# Substitutions in a minibinder against a lactococcin 972 family bacteriocin

The target is a lactococcin 972 family bacteriocin from Micrococcales.

Target sequence: MNIRRTVAGVILALSLASSGGAAAMAASIVPAEGGVWNYGVSAGVHLYSDYFNQNKCHGTSTQNDWGSSSSPNVAANSWANNSQPTTKFQNNRAYYRVC

Starting binder, the first template: GNKKLSAKERFTILQLKSLFDWKFGKKNKRTRRLARRTIRFLERNPKKAIRFKKRIMKRPPRKMSRRRLRRLMRRLKA

Predicted complex (target, then binder):
Amino acid sequence: MNIRRTVAGVILALSLASSGGAAAMAASIVPAEGGVWNYGVSAGVHLYSDYFNQNKCHGTSTQNDWGSSSSPNVAANSWANNSQPTTKFQNNRAYYRVC
Amino acid sequence: GNKKLSAKERFTILQLKSLFDWKFGKKNKRTRRLARRTIRFLERNPKKAIRFKKRIMKRPPRKMSRRRLRRLMRRLKA
């Protein structure tokens, strides 16, 4: 059983955690609310969270020691994109939402 | 500069550039100029870039102002 310790919460991270390498955290999952949610730390420099939902208005956000950043709410069939800087792999959180 | 940098030094500078762009990129012209000058100084002094990162990570500022940046730099130059 794969237990989450990330900022993604507990829900569907399991489906993508098994593909993990030793490198940067990255995940692409299908949330319970639908769509595709991509999040992680890119190149050790950016914390990102991108969310697409075909049926619902939605958004995405991030948080770490340096602050937080949020996309606006976007209409269905659009990507909500968000990133902010990070300086470490720990204490990075990503969130998705539907409106 | 174009110094030979260790991997840790290069990575630290990249992280600080990204952080500064985010914290200062939408500030007034004077503040952005100070931020760019600060990055150039750290690029020329990579061991101080490592110290700078360690110092601000101990107590990450929620708001980064021109005054706070100047204060941090004075402590690094001392």

Every structure and binding outcome here comes from prediction, and none has been measured.

## I56→V

Q: In binder helix 3, I56 rests against W66, a target loop residue. Would I56→V likely compromise the binder's hold?

A: Yes, the predicted hold weakens, and the variant has no reliable bound pose. Valine is one carbon smaller and may reach the tryptophan ring less well.

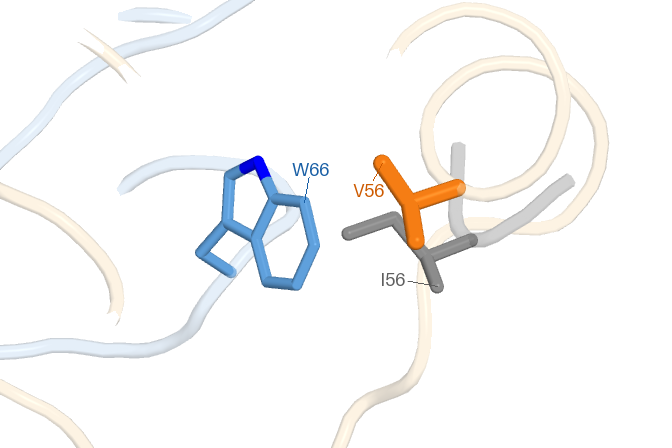
Close-up of I56→V, with the old side chain in gray, the new one in orange and target W66 in blue. Dashes in these pictures mark polar contacts in a single prediction; the description keeps to bonds found in a majority of the models.

## L14→A

Q: L14, in binder helix 1, only grazes V45 on a target strand. Does L14→A make this a weaker binder?

A: No, predicted binding is about the same, and the template stays. Alanine grazes V45 too, suggesting that the rest of the leucine adds little to the interface.

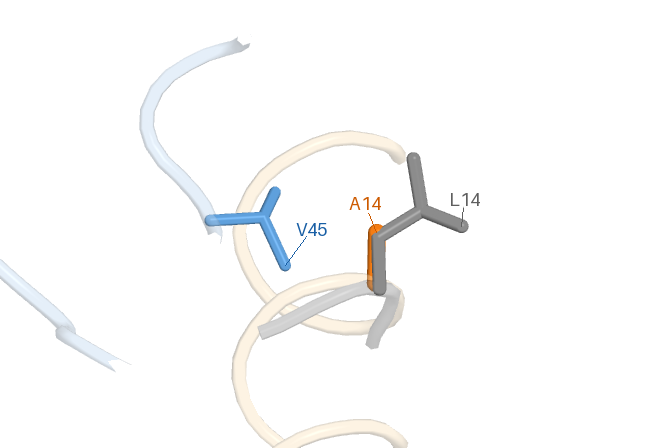
L14→A beside target V45.

## W22→T

Q: W22, in binder helix 1, lies across target W66, G67, S68, Q84 and P85. If W22→T were adopted, would it be worth keeping?

A: No, predicted binding declines, and the binder cannot be placed with confidence. A small, polar threonine probably cannot cover the mostly strand surface that the broad indole ring spans.

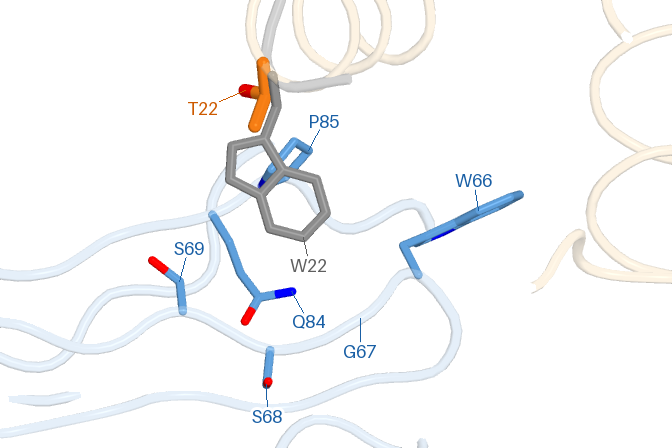
W22→T laid onto the template's pose, near target W66, G67, S68, Q84 and P85.

## L19→Y/M57→Y

Q: Binder L19, in helix 1, contacts target W66 and P85, while binder M57, in helix 3, meets target loop residues W66, T87 and K88. Does L19→Y/M57→Y gain or lose affinity compared with the template?

A: It loses predicted affinity, and no dependable pose emerges. Rigid rings may crowd the space around W66, though either substitution could be responsible.

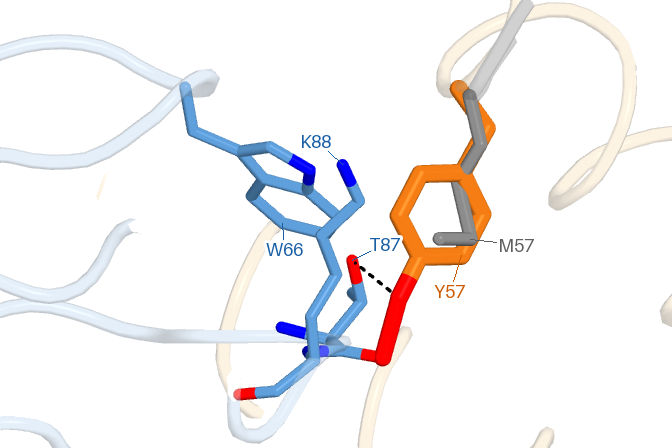
M57→Y with target W66, T87 and K88.

## L19→K

Q: Binder L19 sits against the rings of target W66 and P85. Would L19→K likely loosen the binder's hold?

A: Yes, a looser hold is predicted, with the binding geometry left uncertain. Lysine probably pays a price for bringing a charge, which prefers water, into a nonpolar contact.

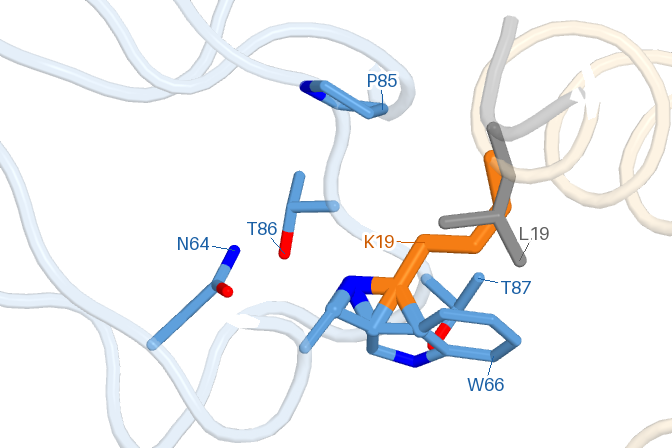
L19→K among target N64, W66, P85, T86 and T87.

## W22→Y

Q: W22→Y puts a different aromatic side chain where the binder's tryptophan covers target W66 through S68, Q84 and P85. Does it make a weaker binder?

A: Yes, it is predicted to be weaker and finds no convincing position on the target. Aromatic character alone seems insufficient, perhaps because tyrosine's single ring covers less surface than tryptophan's fused pair.

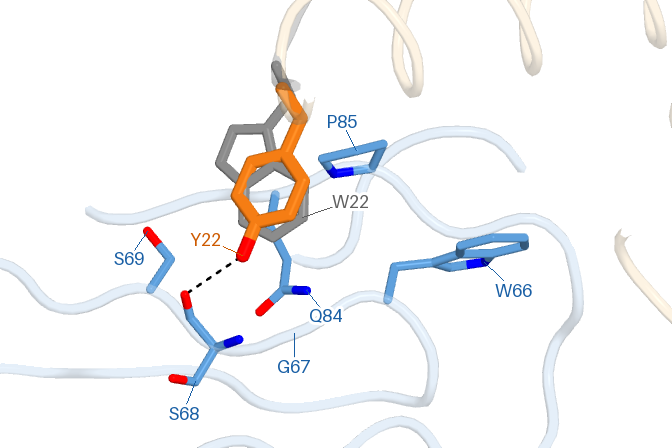
W22→Y facing target W66, G67, S68, Q84 and P85.

## L19→R/P61→V

Q: Binder L19 leans on target W66 and P85, and P61, in a binder loop, just brushes W66. Would L19→R/P61→V be worth keeping for binding purposes?

A: No, computed binding declines, and the new contacts cannot be read reliably. Arginine may share lysine's difficulty as a charge at position 19, but its effect is not separated from that of P61→V.

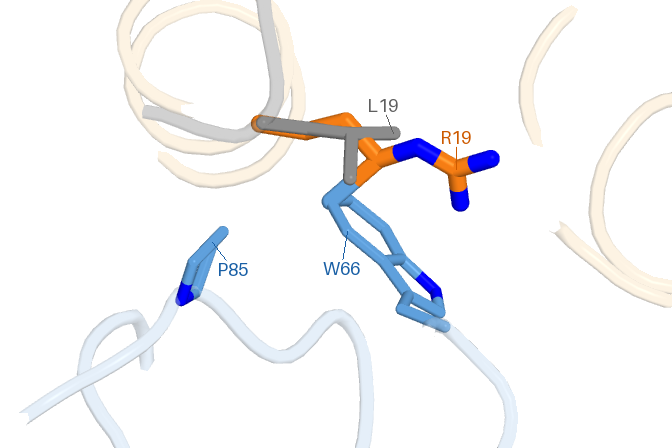
L19→R next to target W66 and P85.

## M57→E

Q: Binder M57 lies against target W66, T87 and K88. Does the M57→E variant gain or lose affinity relative to the template?

A: It gains a great deal of predicted affinity and becomes the template. E57 still packs against W66, now hydrogen-bonds to T87, and gives up the K88 contact. Glutamate probably suits this mixed surface because its methylene groups can rest on the ring while its carboxylate accepts a hydrogen bond. Despite the opposite charges, no salt bridge to K88 appears.

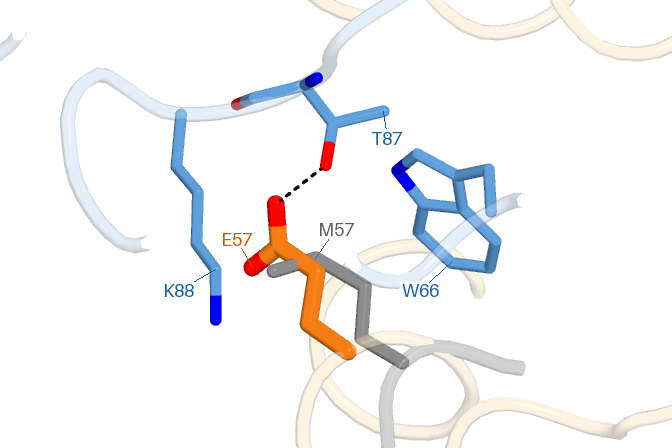
M57→E with target W66, T87 and K88.

## Q15→H

Q: From binder helix 1, Q15 hydrogen-bonds to the backbone of target loop residues G44 and T87, and packs against target V45 and T87. Would Q15→H likely compromise the hold?

A: Yes, the predicted hold is far weaker, and no trustworthy pose remains. Histidine can form hydrogen bonds, but its ring probably cannot position them as glutamine's flexible amide does to bridge two loops.

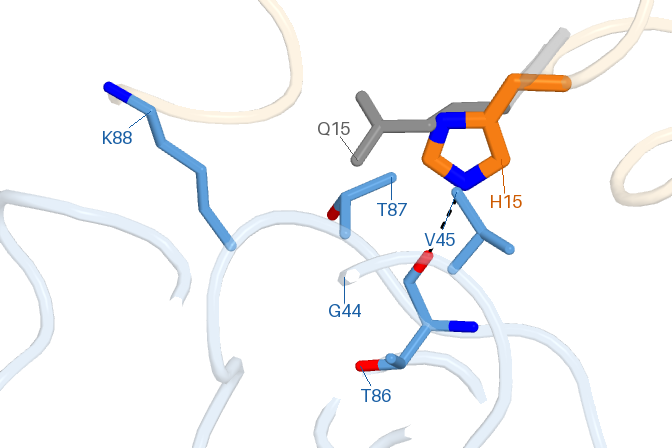
Q15→H among target G44, V45, T86, T87 and K88.

## L19→K/I56→H

Q: Binder L19 and I56 both touch target W66, and L19 also reaches target P85. Does L19→K/I56→H make this a weaker binder?

A: Yes, a much weaker one in the prediction, with its placement unresolved. Both substitutions add polarity beside W66, which may spoil the nonpolar packing there. L19→K alone is unfavorable on the starting design, but the template differs here, so the larger drop cannot be assigned to histidine.

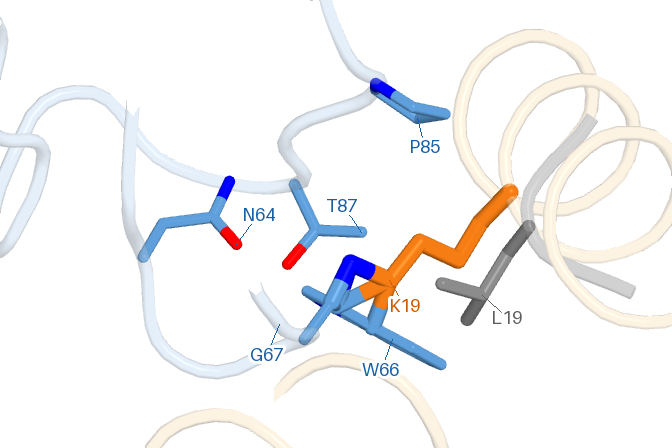
L19→K near target N64, W66, G67, P85 and T87.

## Q15→N/P61→E

Q: Binder Q15 links the backbones of target G44 and T87 and contacts target V45, while binder P61 skims target W66. If Q15→N/P61→E were adopted, would it be worth keeping?

A: No, modelled binding declines. N15 keeps the hydrogen bond to G44 and still rests on T87, but loses the T87 hydrogen bond and the V45 contact. E61 has no stable target contact, and binder L19 comes away from target P85. Asparagine, one methylene shorter, seems unable to bridge both loops, although P61→E may contribute to the loss.

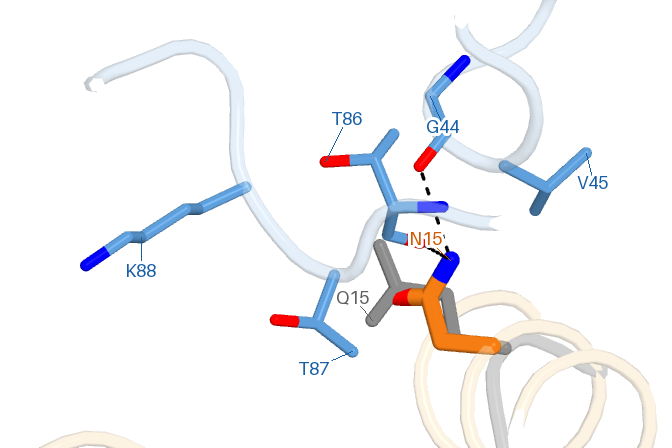
Q15→N alongside target G44, V45, T86, T87 and K88.

## W22→V/P61→F

Q: Binder W22 spans target W66 through S68, Q84 and P85, whereas binder P61 hardly meets W66. Does W22→V/P61→F gain or lose affinity against the template?

A: It loses predicted affinity heavily and yields no credible bound arrangement. Removal of the indole is the likelier cause, given the single substitutions at position 22, but the phenylalanine's effect is not isolated.

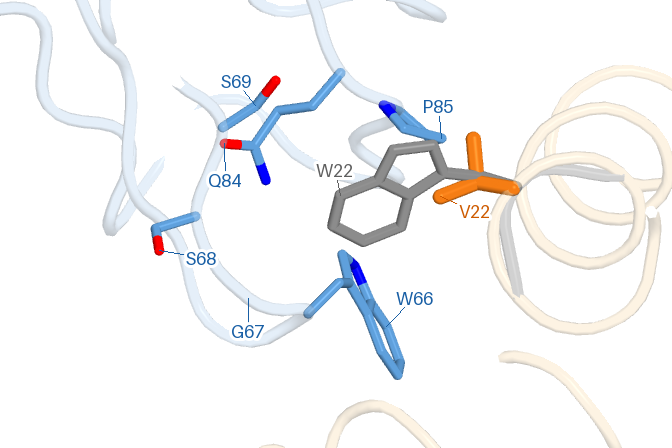
W22→V overlaid on the template's pose, with target W66, G67, S68, Q84 and P85.

## L19→W

Q: Binder L19 makes nonpolar contact with target W66 and P85. Would L19→W likely compromise the binder's grip?

A: Yes, the expected grip is far weaker, and the bound position is in doubt. Tryptophan is hydrophobic but much bulkier than leucine, so this site may restrict size and shape as well as charge.

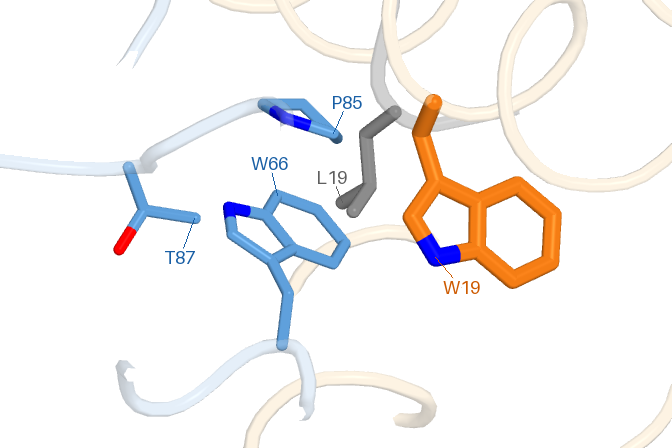
L19→W beside target W66, P85 and T87.

## W22→L

Q: W22→L places an aliphatic side chain where the binder's indole meets target W66, G67, S68, Q84 and P85. Does it make a weaker binder?

A: Yes, predicted binding is far weaker, without a well-defined pose. Leucine offers hydrophobicity but no wide, flat face, which appears to be what this patch rewards.

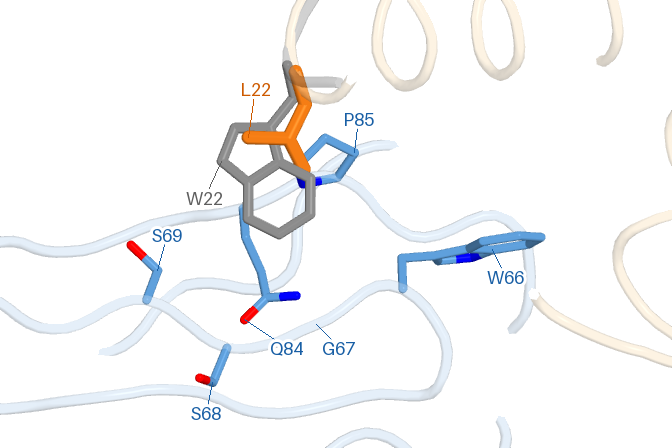
W22→L superimposed on the template's pose, near target W66, G67, S68, Q84 and P85.

## S18→A/I56→L

Q: S18, in binder helix 1, hydrogen-bonds to H46 on a target strand, and binder I56 rests on target W66. Would S18→A/I56→L be worth keeping?

A: Yes, predicted binding improves, and both substitutions join E57 in the template. A18 gives up the hydrogen bond and lightly touches target V45, H46 and P85. L56 keeps the W66 contact, while binder K23 stops packing against that residue.

The contacts do not explain the gain. Alanine and leucine generally favor helices more than serine and isoleucine do, which may help, but neither substitution can be credited alone.

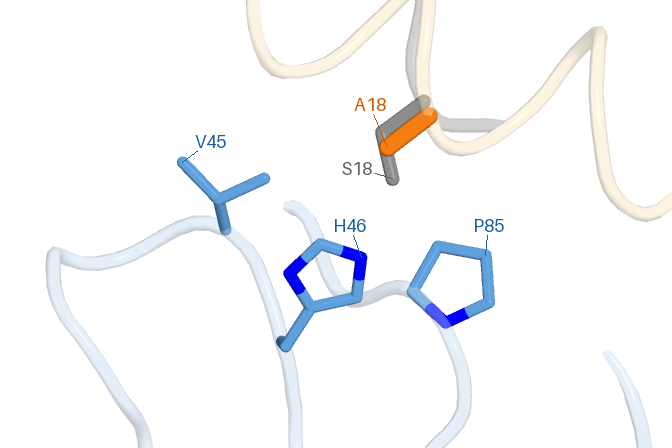
S18→A with target V45, H46 and P85.

## F11→L

Q: F11, in binder helix 1, sits against target G44. Does the F11→L variant gain or lose affinity compared with the template?

A: It gains predicted affinity and is carried forward. L11 keeps the G44 contact, and binder A18 now packs against target P85. The smaller side chain may let helix 1 settle more snugly onto the target.

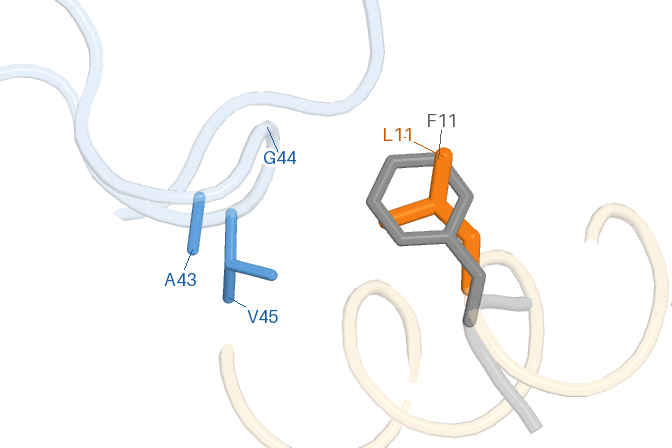
F11→L next to target A43, G44 and V45.

## What this target wants from a binder

The best design overall is F11→L/S18→A/I56→L/M57→E. It is predicted to bind far better than the start, with a confidently modelled interface.

Final sequence: GNKKLSAKERLTILQLKALFDWKFGKKNKRTRRLARRTIRFLERNPKKAIRFKKRLEKRPPRKMSRRRLRRLMRRLKA

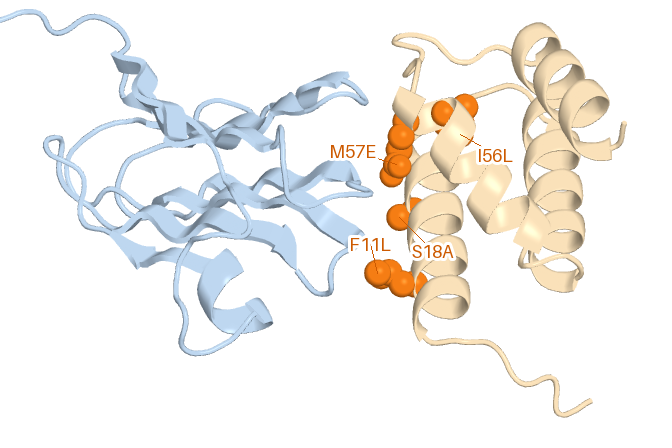
The whole final complex, with the target in pale blue, the binder in pale orange and side chains that differ from the start as orange spheres.

The predictions favor a binder that surrounds target W66 and hydrogen-bonds to the target loops bearing G44 and T87. On binder helix 1, they favor glutamine at 15 to bridge those loops, leucine at 19 against target W66 and P85, and tryptophan at 22 over target W66, G67, Q84 and P85. Leucine is preferred to phenylalanine at 11, while 14 tolerates alanine.

On binder helix 3, glutamate at 57 brings the largest predicted gain, combining contact with W66 and a hydrogen bond to T87. Leucine at 56 is favored together with alanine at 18. Binder K23 hydrogen-bonds to the W66 backbone, binder K53 rests on T87, and binder P60 meets target D65 and W66, though no variant tests these three positions.

The predictions argue against smaller side chains at binder position 22, positive charge or large rings at 19, valine at 56, and histidine or probably asparagine at 15.